User: A tryptophan on a strand marks the site where my nanobody meets its target, a DUF6916 domain-containing protein from Marinimicrobium.

Target: MNELKYDTFKKLEGQQVEVCDANGQQVPMKVKTVDKYDMQSSQWLGWSMLLETDQPLSVADGSYQLKHPTIGEPLLHLSAKGEAYYEIVVTEACDAE

Starting nanobody: QVQLQESGGGLVQAGGSLRLSCAASGTIDNIIFMGWYRQAPGKEREFVAAIFSTGEILYADSVKGRFTISRDNAKNTVYLQMNSLKPEDTAVYYCAVLKFDYPRRRFIFYWGQGTQVTVSS

Folding the sequences together gives this model.
Amino acid sequence: MNELKYDTFKKLEGQQVEVCDANGQQVPMKVKTVDKYDMQSSQWLGWSMLLETDQPLSVADGSYQLKHPTIGEPLLHLSAKGEAYYEIVVTEACDAE
Amino acid sequence: QVQLQESGGGLVQAGGSLRLSCAASGTIDNIIFMGWYRQAPGKEREFVAAIFSTGEILYADSVKGRFTISRDNAKNTVYLQMNSLKPEDTAVYYCAVLKFDYPRRRFIFYWGQGTQVTVSS
Repeated sequence: MNELKYDTFKKLEGQQVEVCDANGQQVPMKVKTVDKYDMQSSQWLGWSMLLETDQPLSVADGSYQLKHPTIGEPLLHLSAKGEAYYEIVVTEACDAE
Repeated sequence: QVQLQESGGGLVQAGGSLRLSCAASGTIDNIIFMGWYRQAPGKEREFVAAIFSTGEILYADSVKGRFTISRDNAKNTVYLQMNSLKPEDTAVYYCAVLKFDYPRRRFIFYWGQGTQVTVSS
């Protein structure tokens, strides 16, 4: 499944994921929060996931493969948020109309 | 600040085709998708098609198989090829850009001024 769904990622709060770069380096990160945004739209859901680590990645912002049995291995863009946090921002379609 | 320049609307007979263009300029980082909405008289603005920064494409059911969205990344321009047009497709078509604004931490839509598409029977 290639779809990035809030409900799937919300289950990861408090769990650990592996964050992997193109060079094969893997860093465990804790999923600290997965939050919804109000987009004032019936068609779109925006959400973010905040990851916490004490081991910064070799490339601060970039695309990384996240590995976890619940989500598989999607390639996602991480944005650095200070020394110990990374954030992923996603938009999904809310419903079929 | 994203500026959108639309073109390509007009009058066409049913069964005909039109191609819309929308060039984006300004602060174009962190774009989530570029796409098209439309608004017919007396109706709410409705989603037509989007192409995500990941390359994924989504269409409204009412246009699947007839409309094709594409993007020229070098020009930051999105296109909507509209084939097999019906009178029901008559609307003002708006280019849309969805962007995430990191300073204010919210999703923001930017809209073009709209281009009229009229399909006569």

What surrounds that tryptophan?

Model: All structures and outcomes here are computed predictions, not measurements. Target W44 touches binder F33 in CDR1, F52 and L58 in CDR2, F109 in CDR3 and framework F47, and hydrogen-bonds to framework Y37. The target has its own Y37, which meets CDR3. Numbering is sequential along each chain, with no antibody scheme. Each step is compared with the best design so far, the parent sequence.

User: Binder F33 and L58 both rest against target W44. Is F33->Y/L58->Q an upgrade?

Model: No, it's a large predicted downgrade, with no reliable pose. Both swaps add polarity, which the tryptophan's surroundings may not tolerate.

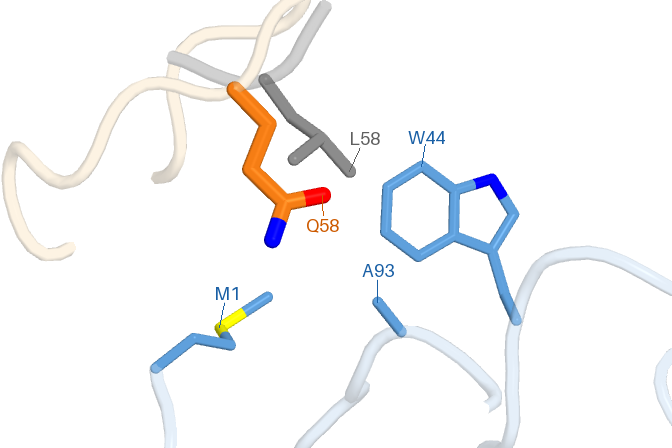
L58->Q, old side chain gray and new orange, with target M1, W44 and A93 in blue. Only one of the repeated predictions is pictured each time, with dashes for its possible hydrogen bonds; the text goes by what most predictions agree on, which may be fewer bonds.

User: In CDR3, L98 touches target M39 and T91. Does L98->N reduce binding?

Model: No, predicted binding increases, and this becomes the parent sequence. N98 hydrogen-bonds to target T91, whose hydroxyl probably suits an amide better than leucine. Binder F107 and F109 gain target W47 and M39 respectively, while binder Y102 loses target V89.

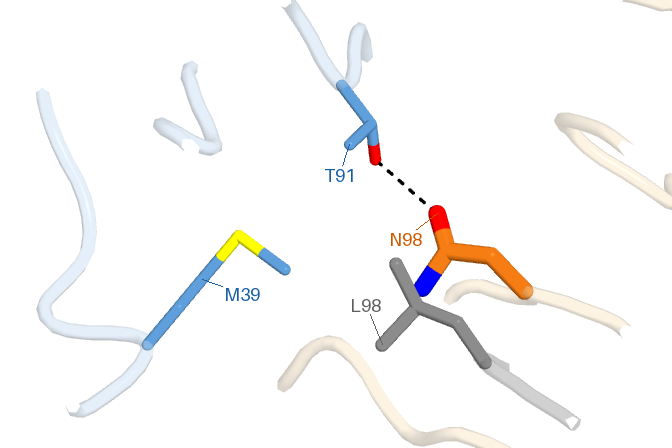
L98->N with target M39 and T91.

User: F107 in CDR3 nestles among target Y37, M39, G46, W47, V89 and V90. Is binding preserved with F107->W?

Model: No, it's predicted to fall sharply. No dependable pose emerges; the larger ring may not fit.

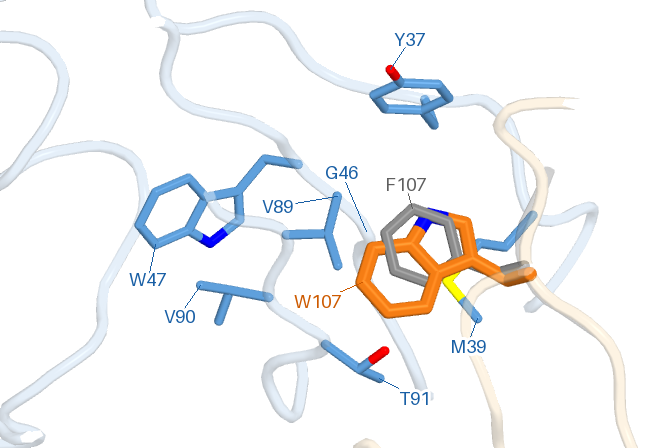
F107->W overlaid on the earlier pose, with target Y37, M39, G46 and V89.

User: In CDR3, F100 touches target Y37 and V89. R105 hydrogen-bonds to that tyrosine and forms a salt bridge with target E87, near the like-charged K81. Evaluate F100->S/R105->D.

Model: It probably underperforms the parent sequence by far, and its placement is uncertain. Losing a ring or putting an acid near target E87 could each be responsible.

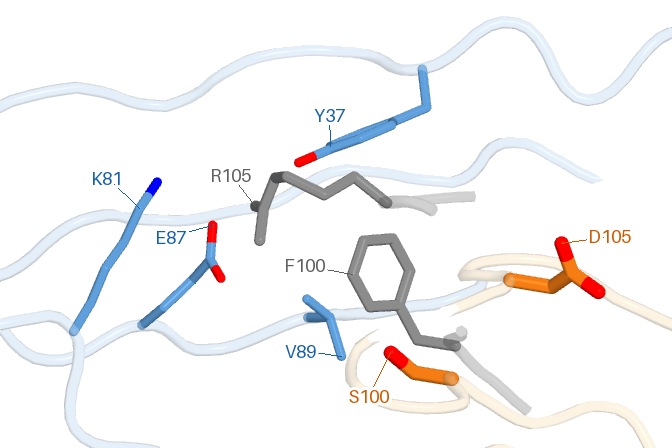
F100->S/R105->D overlaid on the earlier pose, with target Y37, K81, E87 and V89.

User: Is F107->T, replacing the ring between target M39 and V89, a gain or a loss?

Model: Seemingly a large loss. The modelled binder sits differently, with T107 touching only target Y37. Threonine is probably too small and polar for the pocket.

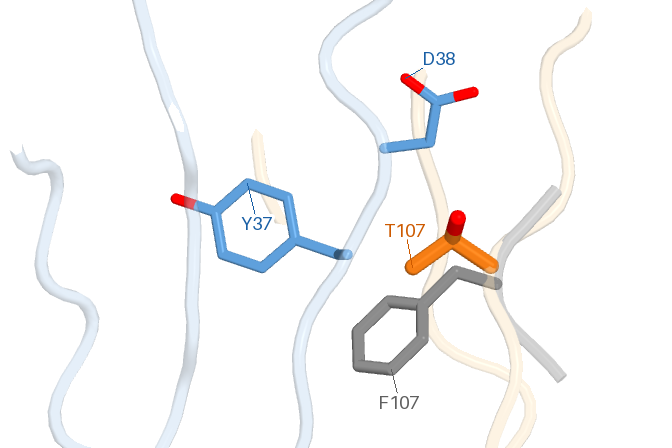
F107->T with target Y37 and D38, the old binder overlaid on the new pose.

User: Binder F109 lies against target M39 and W44. Is F109->Y an upgrade?

Model: No, it's a steep computed downgrade, without a trustworthy pose. The added hydroxyl may lack room or a partner.

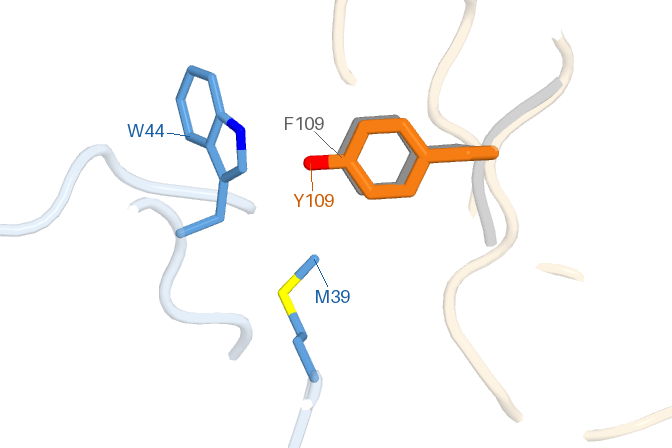
F109->Y overlaid on the earlier pose, with target M39 and W44.

User: Binder F33 touches target W44 and T91, and binder F52 also meets W44. Does F33->M/F52->Y reduce binding?

Model: Yes, predicted binding drops greatly, leaving the pose unresolved. Either swap might disturb the aromatic packing around the tryptophan.

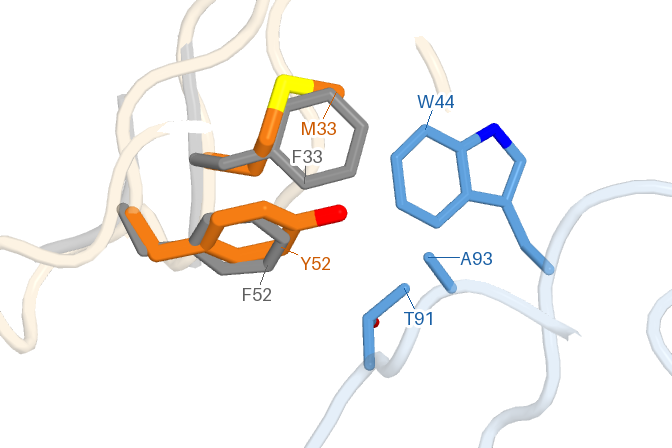
F33->M/F52->Y overlaid on the earlier pose, with target W44, T91 and A93.

User: E56 in CDR2 grazes target N2, and R106 in CDR3 has no lasting contact. Is binding preserved with E56->F/R106->E?

Model: Preserved and improved in the prediction, so both swaps join the parent sequence. F56 lies against target N2 and E3, while E106 finds no steady partner. Binder Y102 loses its hydrogen bond to target S79, and F107 loses target W47. Trading an acid for a ring near E3 may help, but neither swap can be credited alone.

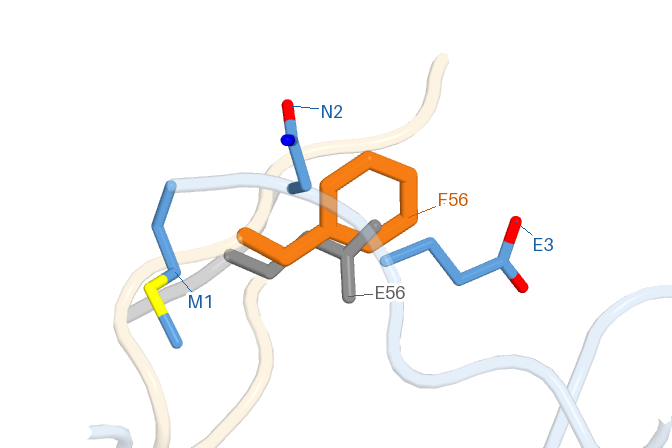
E56->F with target M1, N2 and E3.

User: Evaluate F109->W, at the binder ring touching target M39 and W44.

Model: It probably underperforms the parent sequence. W109 keeps target W44 but loses M39, suggesting that phenylalanine fits between them better.

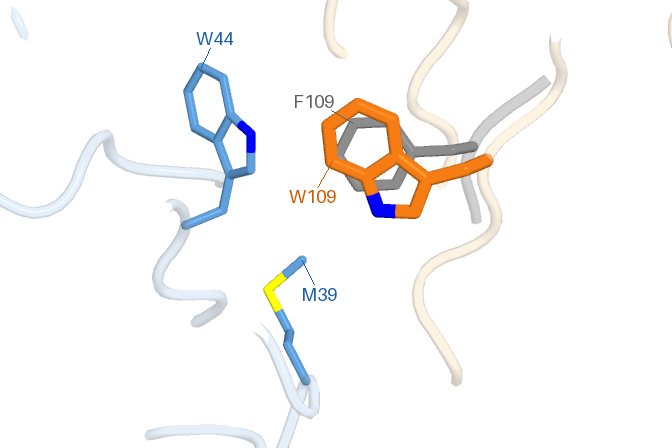
F109->W with target M39 and W44.

User: Binder R105 links target Y37 and E87. Is R105->I a gain or a loss?

Model: Seemingly a heavy loss, with no convincing pose. Isoleucine can supply neither the hydrogen bond nor the salt bridge, which likely outweighs any relief of repulsion from target K81.

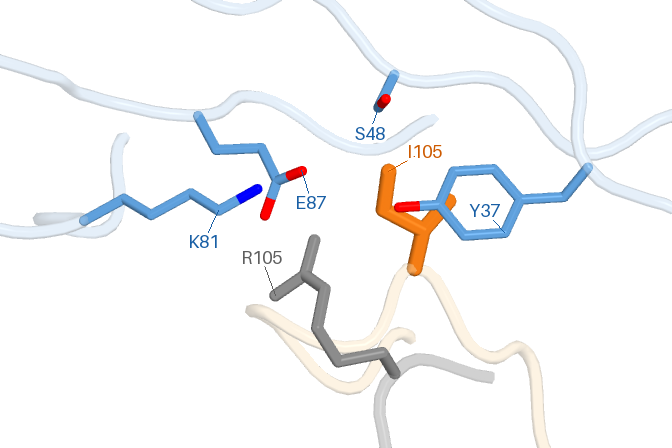
R105->I overlaid on the earlier pose, with target Y37, S48, K81 and E87.

User: Binder F107 now contacts target Y37, M39, G46, V89 and V90. Is F107->I an upgrade?

Model: No, it's a major predicted downgrade, and the binder can't be placed reliably. Hydrophobicity alone seems insufficient without the flat ring.

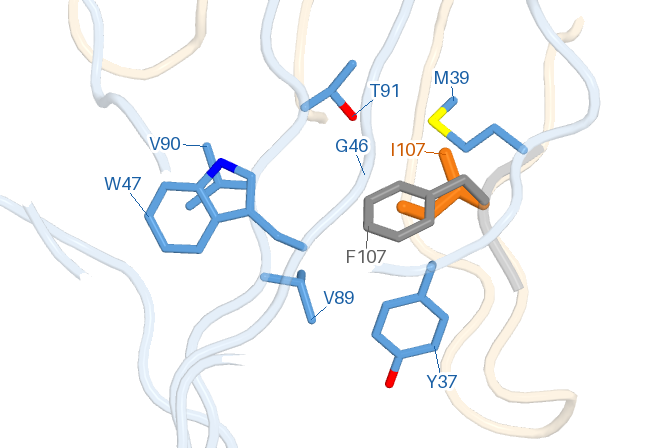
F107->I overlaid on the earlier pose, with target Y37, M39, G46 and V89.

User: I32 in CDR1 leans on target T91. Does I32->T reduce binding?

Model: Yes, computed binding falls steeply, with no clear pose. A smaller, more polar side chain may cover that threonine's methyl group poorly.

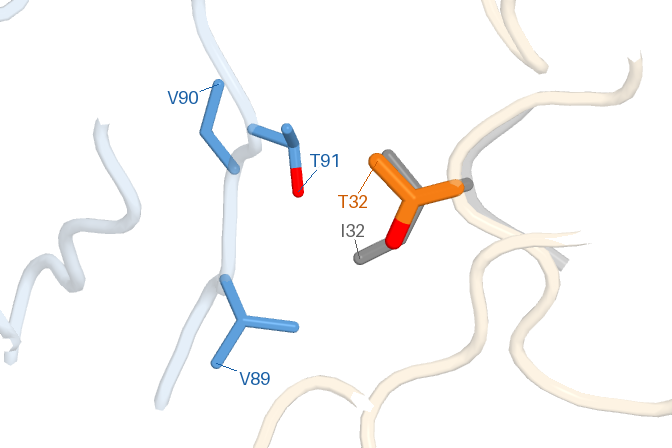
I32->T overlaid on the earlier pose, with target V89, V90 and T91.

User: Binder F56 touches target N2 and E3, and F107 fills the pocket by target G46. Is binding preserved with F56->Y/F107->V?

Model: No, it's expected to be much reduced, and the pose is uncertain. Valine plausibly shares isoleucine's problem at 107, though Y56 may contribute.

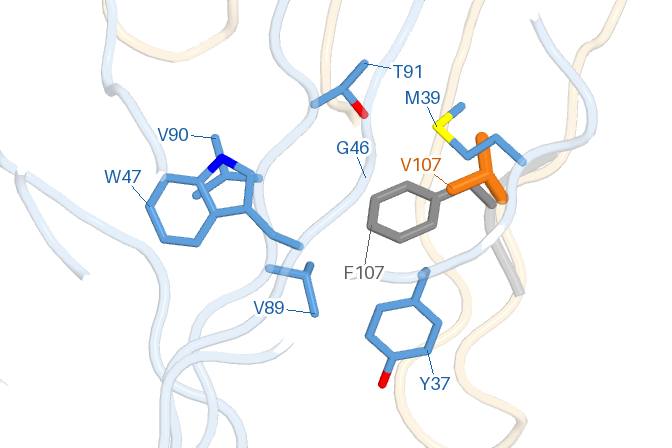
F107->V overlaid on the earlier pose, with target Y37, M39, G46 and V89.

User: Binder N98 hydrogen-bonds to target T91, while F56 meets the target's N-terminal loop. Evaluate F56->I/N98->R.

Model: It probably falls far short of the parent sequence, with no settled pose. Arginine may crowd T91, but the lost ring at 56 could matter too.

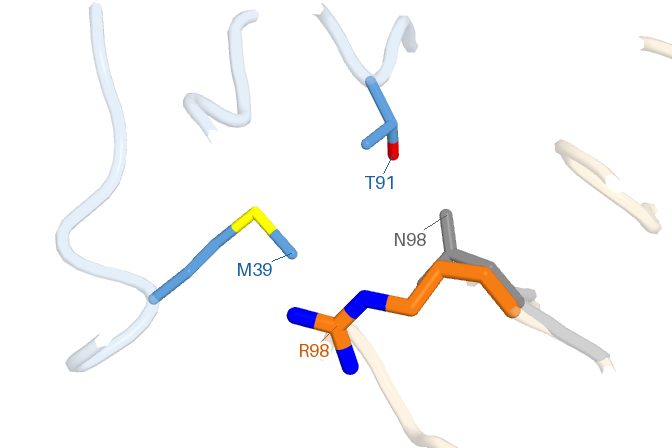
N98->R overlaid on the earlier pose, with target M39 and T91.

User: Y102 in CDR3 rests on target S79, and F56 on target N2 and E3. Is F56->L/Y102->K a gain or a loss?

Model: Seemingly a large loss. Both swaps remove aromatic surface, but without a reliable pose the cause stays open.

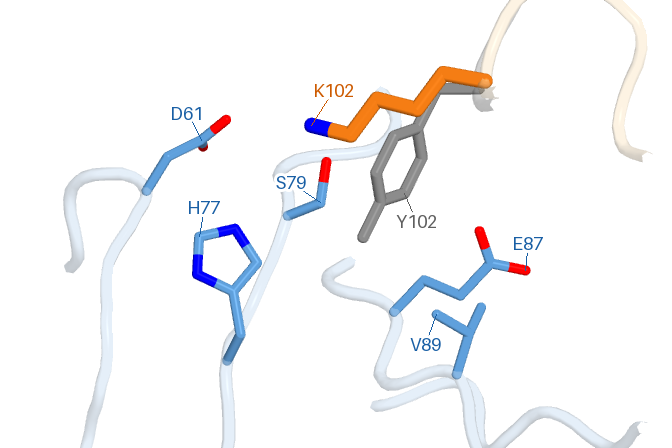
Y102->K overlaid on the earlier pose, with target H77, S79 and E87.

User: Binder F52 borders target W44. Is F52->Y alone an upgrade?

Model: No, it's a predicted downgrade. Y52 trades W44 for a hydrogen bond to the target's T91 backbone. Binder I32 shifts from target T91 to V89, and binder N30 loses its hydrogen bond and packing with target H77. Binder T54 and F107 gain target L76 and W47 respectively, apparently too little compensation.

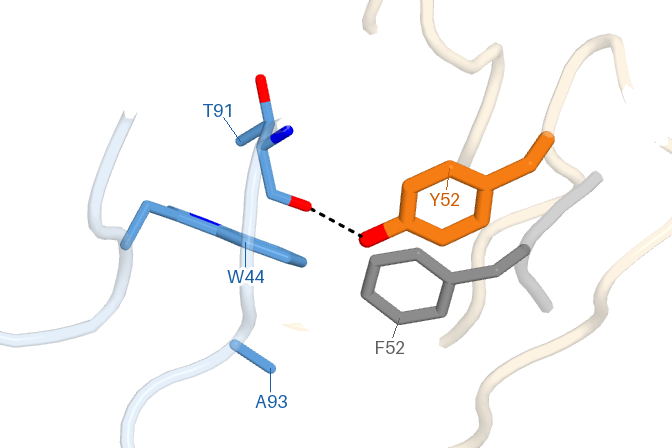
F52->Y with target W44, T91 and A93.

User: Does F52->Y/F107->M, changing the binder rings at target W44 and G46, reduce binding?

Model: Yes, severely in the prediction, with no dependable pose. F52->Y alone costs less, so flexible methionine probably substitutes poorly for the ring at 107.

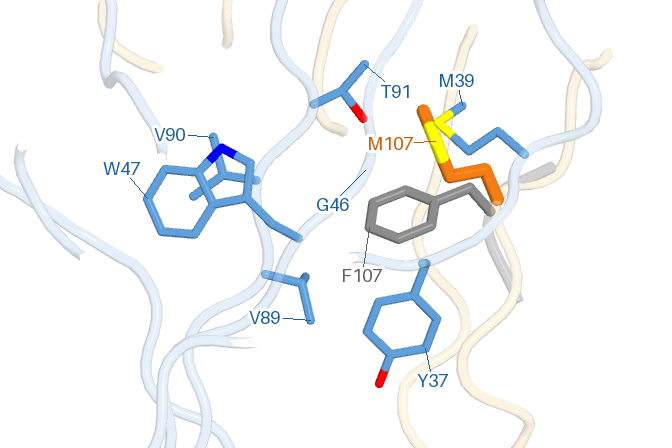
F107->M overlaid on the earlier pose, with target Y37, M39, G46 and V89.

User: Binder F100 touches target Y37 and V89, and R105 bonds to target Y37 and E87. Is binding preserved with F100->I/R105->Y?

Model: No, modelled binding is far weaker and the pose unresolved. The missing positive charge is a likely cause, as with R105->I, though I100 may add to it.

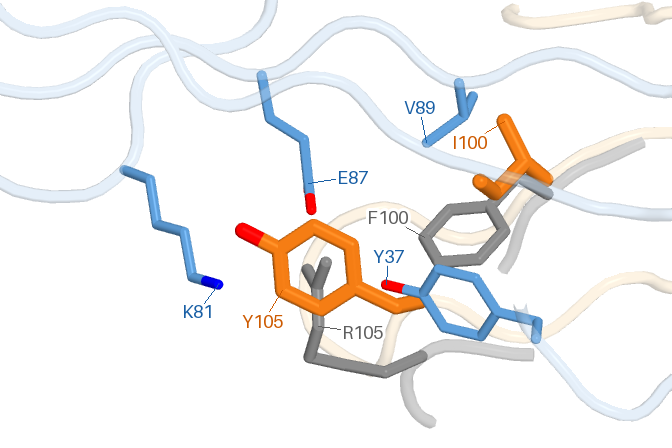
F100->I/R105->Y overlaid on the earlier pose, with target Y37, K81, E87 and V89.

User: Evaluate F56->R/R105->S, replacing the ring at target N2 and E3 and the arginine paired with target E87.

Model: It probably underperforms the parent sequence by a wide margin. R56 only brushes target E3, and S105 hardly reaches target Y37 and K81. Binder N30 and I32 lose target H77 and T91, although binder Y102 regains its bond to target S79 and F107 regains target W47. The lost salt bridge is again a suspect, though not isolated here.

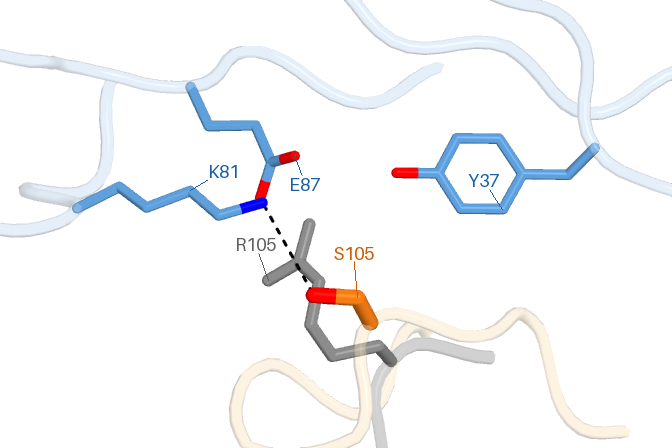
R105->S with target Y37, K81 and E87.

User: Which design is best overall, and what does this target want?

Model: The design carrying E56->F/L98->N/R106->E, which has a confidently modelled interface and is predicted to bind far better than the start.

Final nanobody: QVQLQESGGGLVQAGGSLRLSCAASGTIDNIIFMGWYRQAPGKEREFVAAIFSTGFILYADSVKGRFTISRDNAKNTVYLQMNSLKPEDTAVYYCAVNKFDYPRREFIFYWGQGTQVTVSS

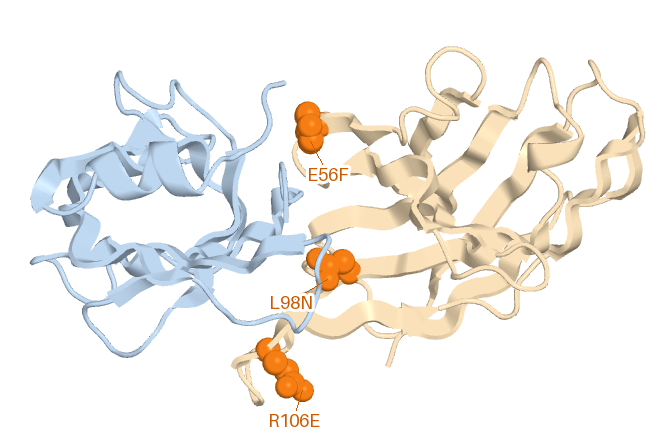
The whole final complex, target pale blue and binder pale orange, with side chains that differ from the start as orange spheres.

The predictions favor a largely nonpolar cradle for target W44, made of binder F33, F47, F52, L58 and F109, with binder Y37 supplying hydrogen bonds. In CDR3, they favor phenylalanine at 107 for the pocket by target G46, arginine at 105 for target Y37 and E87, and asparagine over leucine at 98 for target T91. Binder I32 is worth keeping beside that threonine. The rings at binder 56, 100 and 102 also make contact, but their swaps always come paired with others, so their individual value is less certain.

The predictions disfavor larger, smaller or more flexible side chains at 107, tryptophan at 109, added hydroxyls at 52 or 109, and losing the arginine at 105. A new hydrogen bond appears to help when the surrounding packing largely survives, and even a conservative swap can be costly where a ring already fits.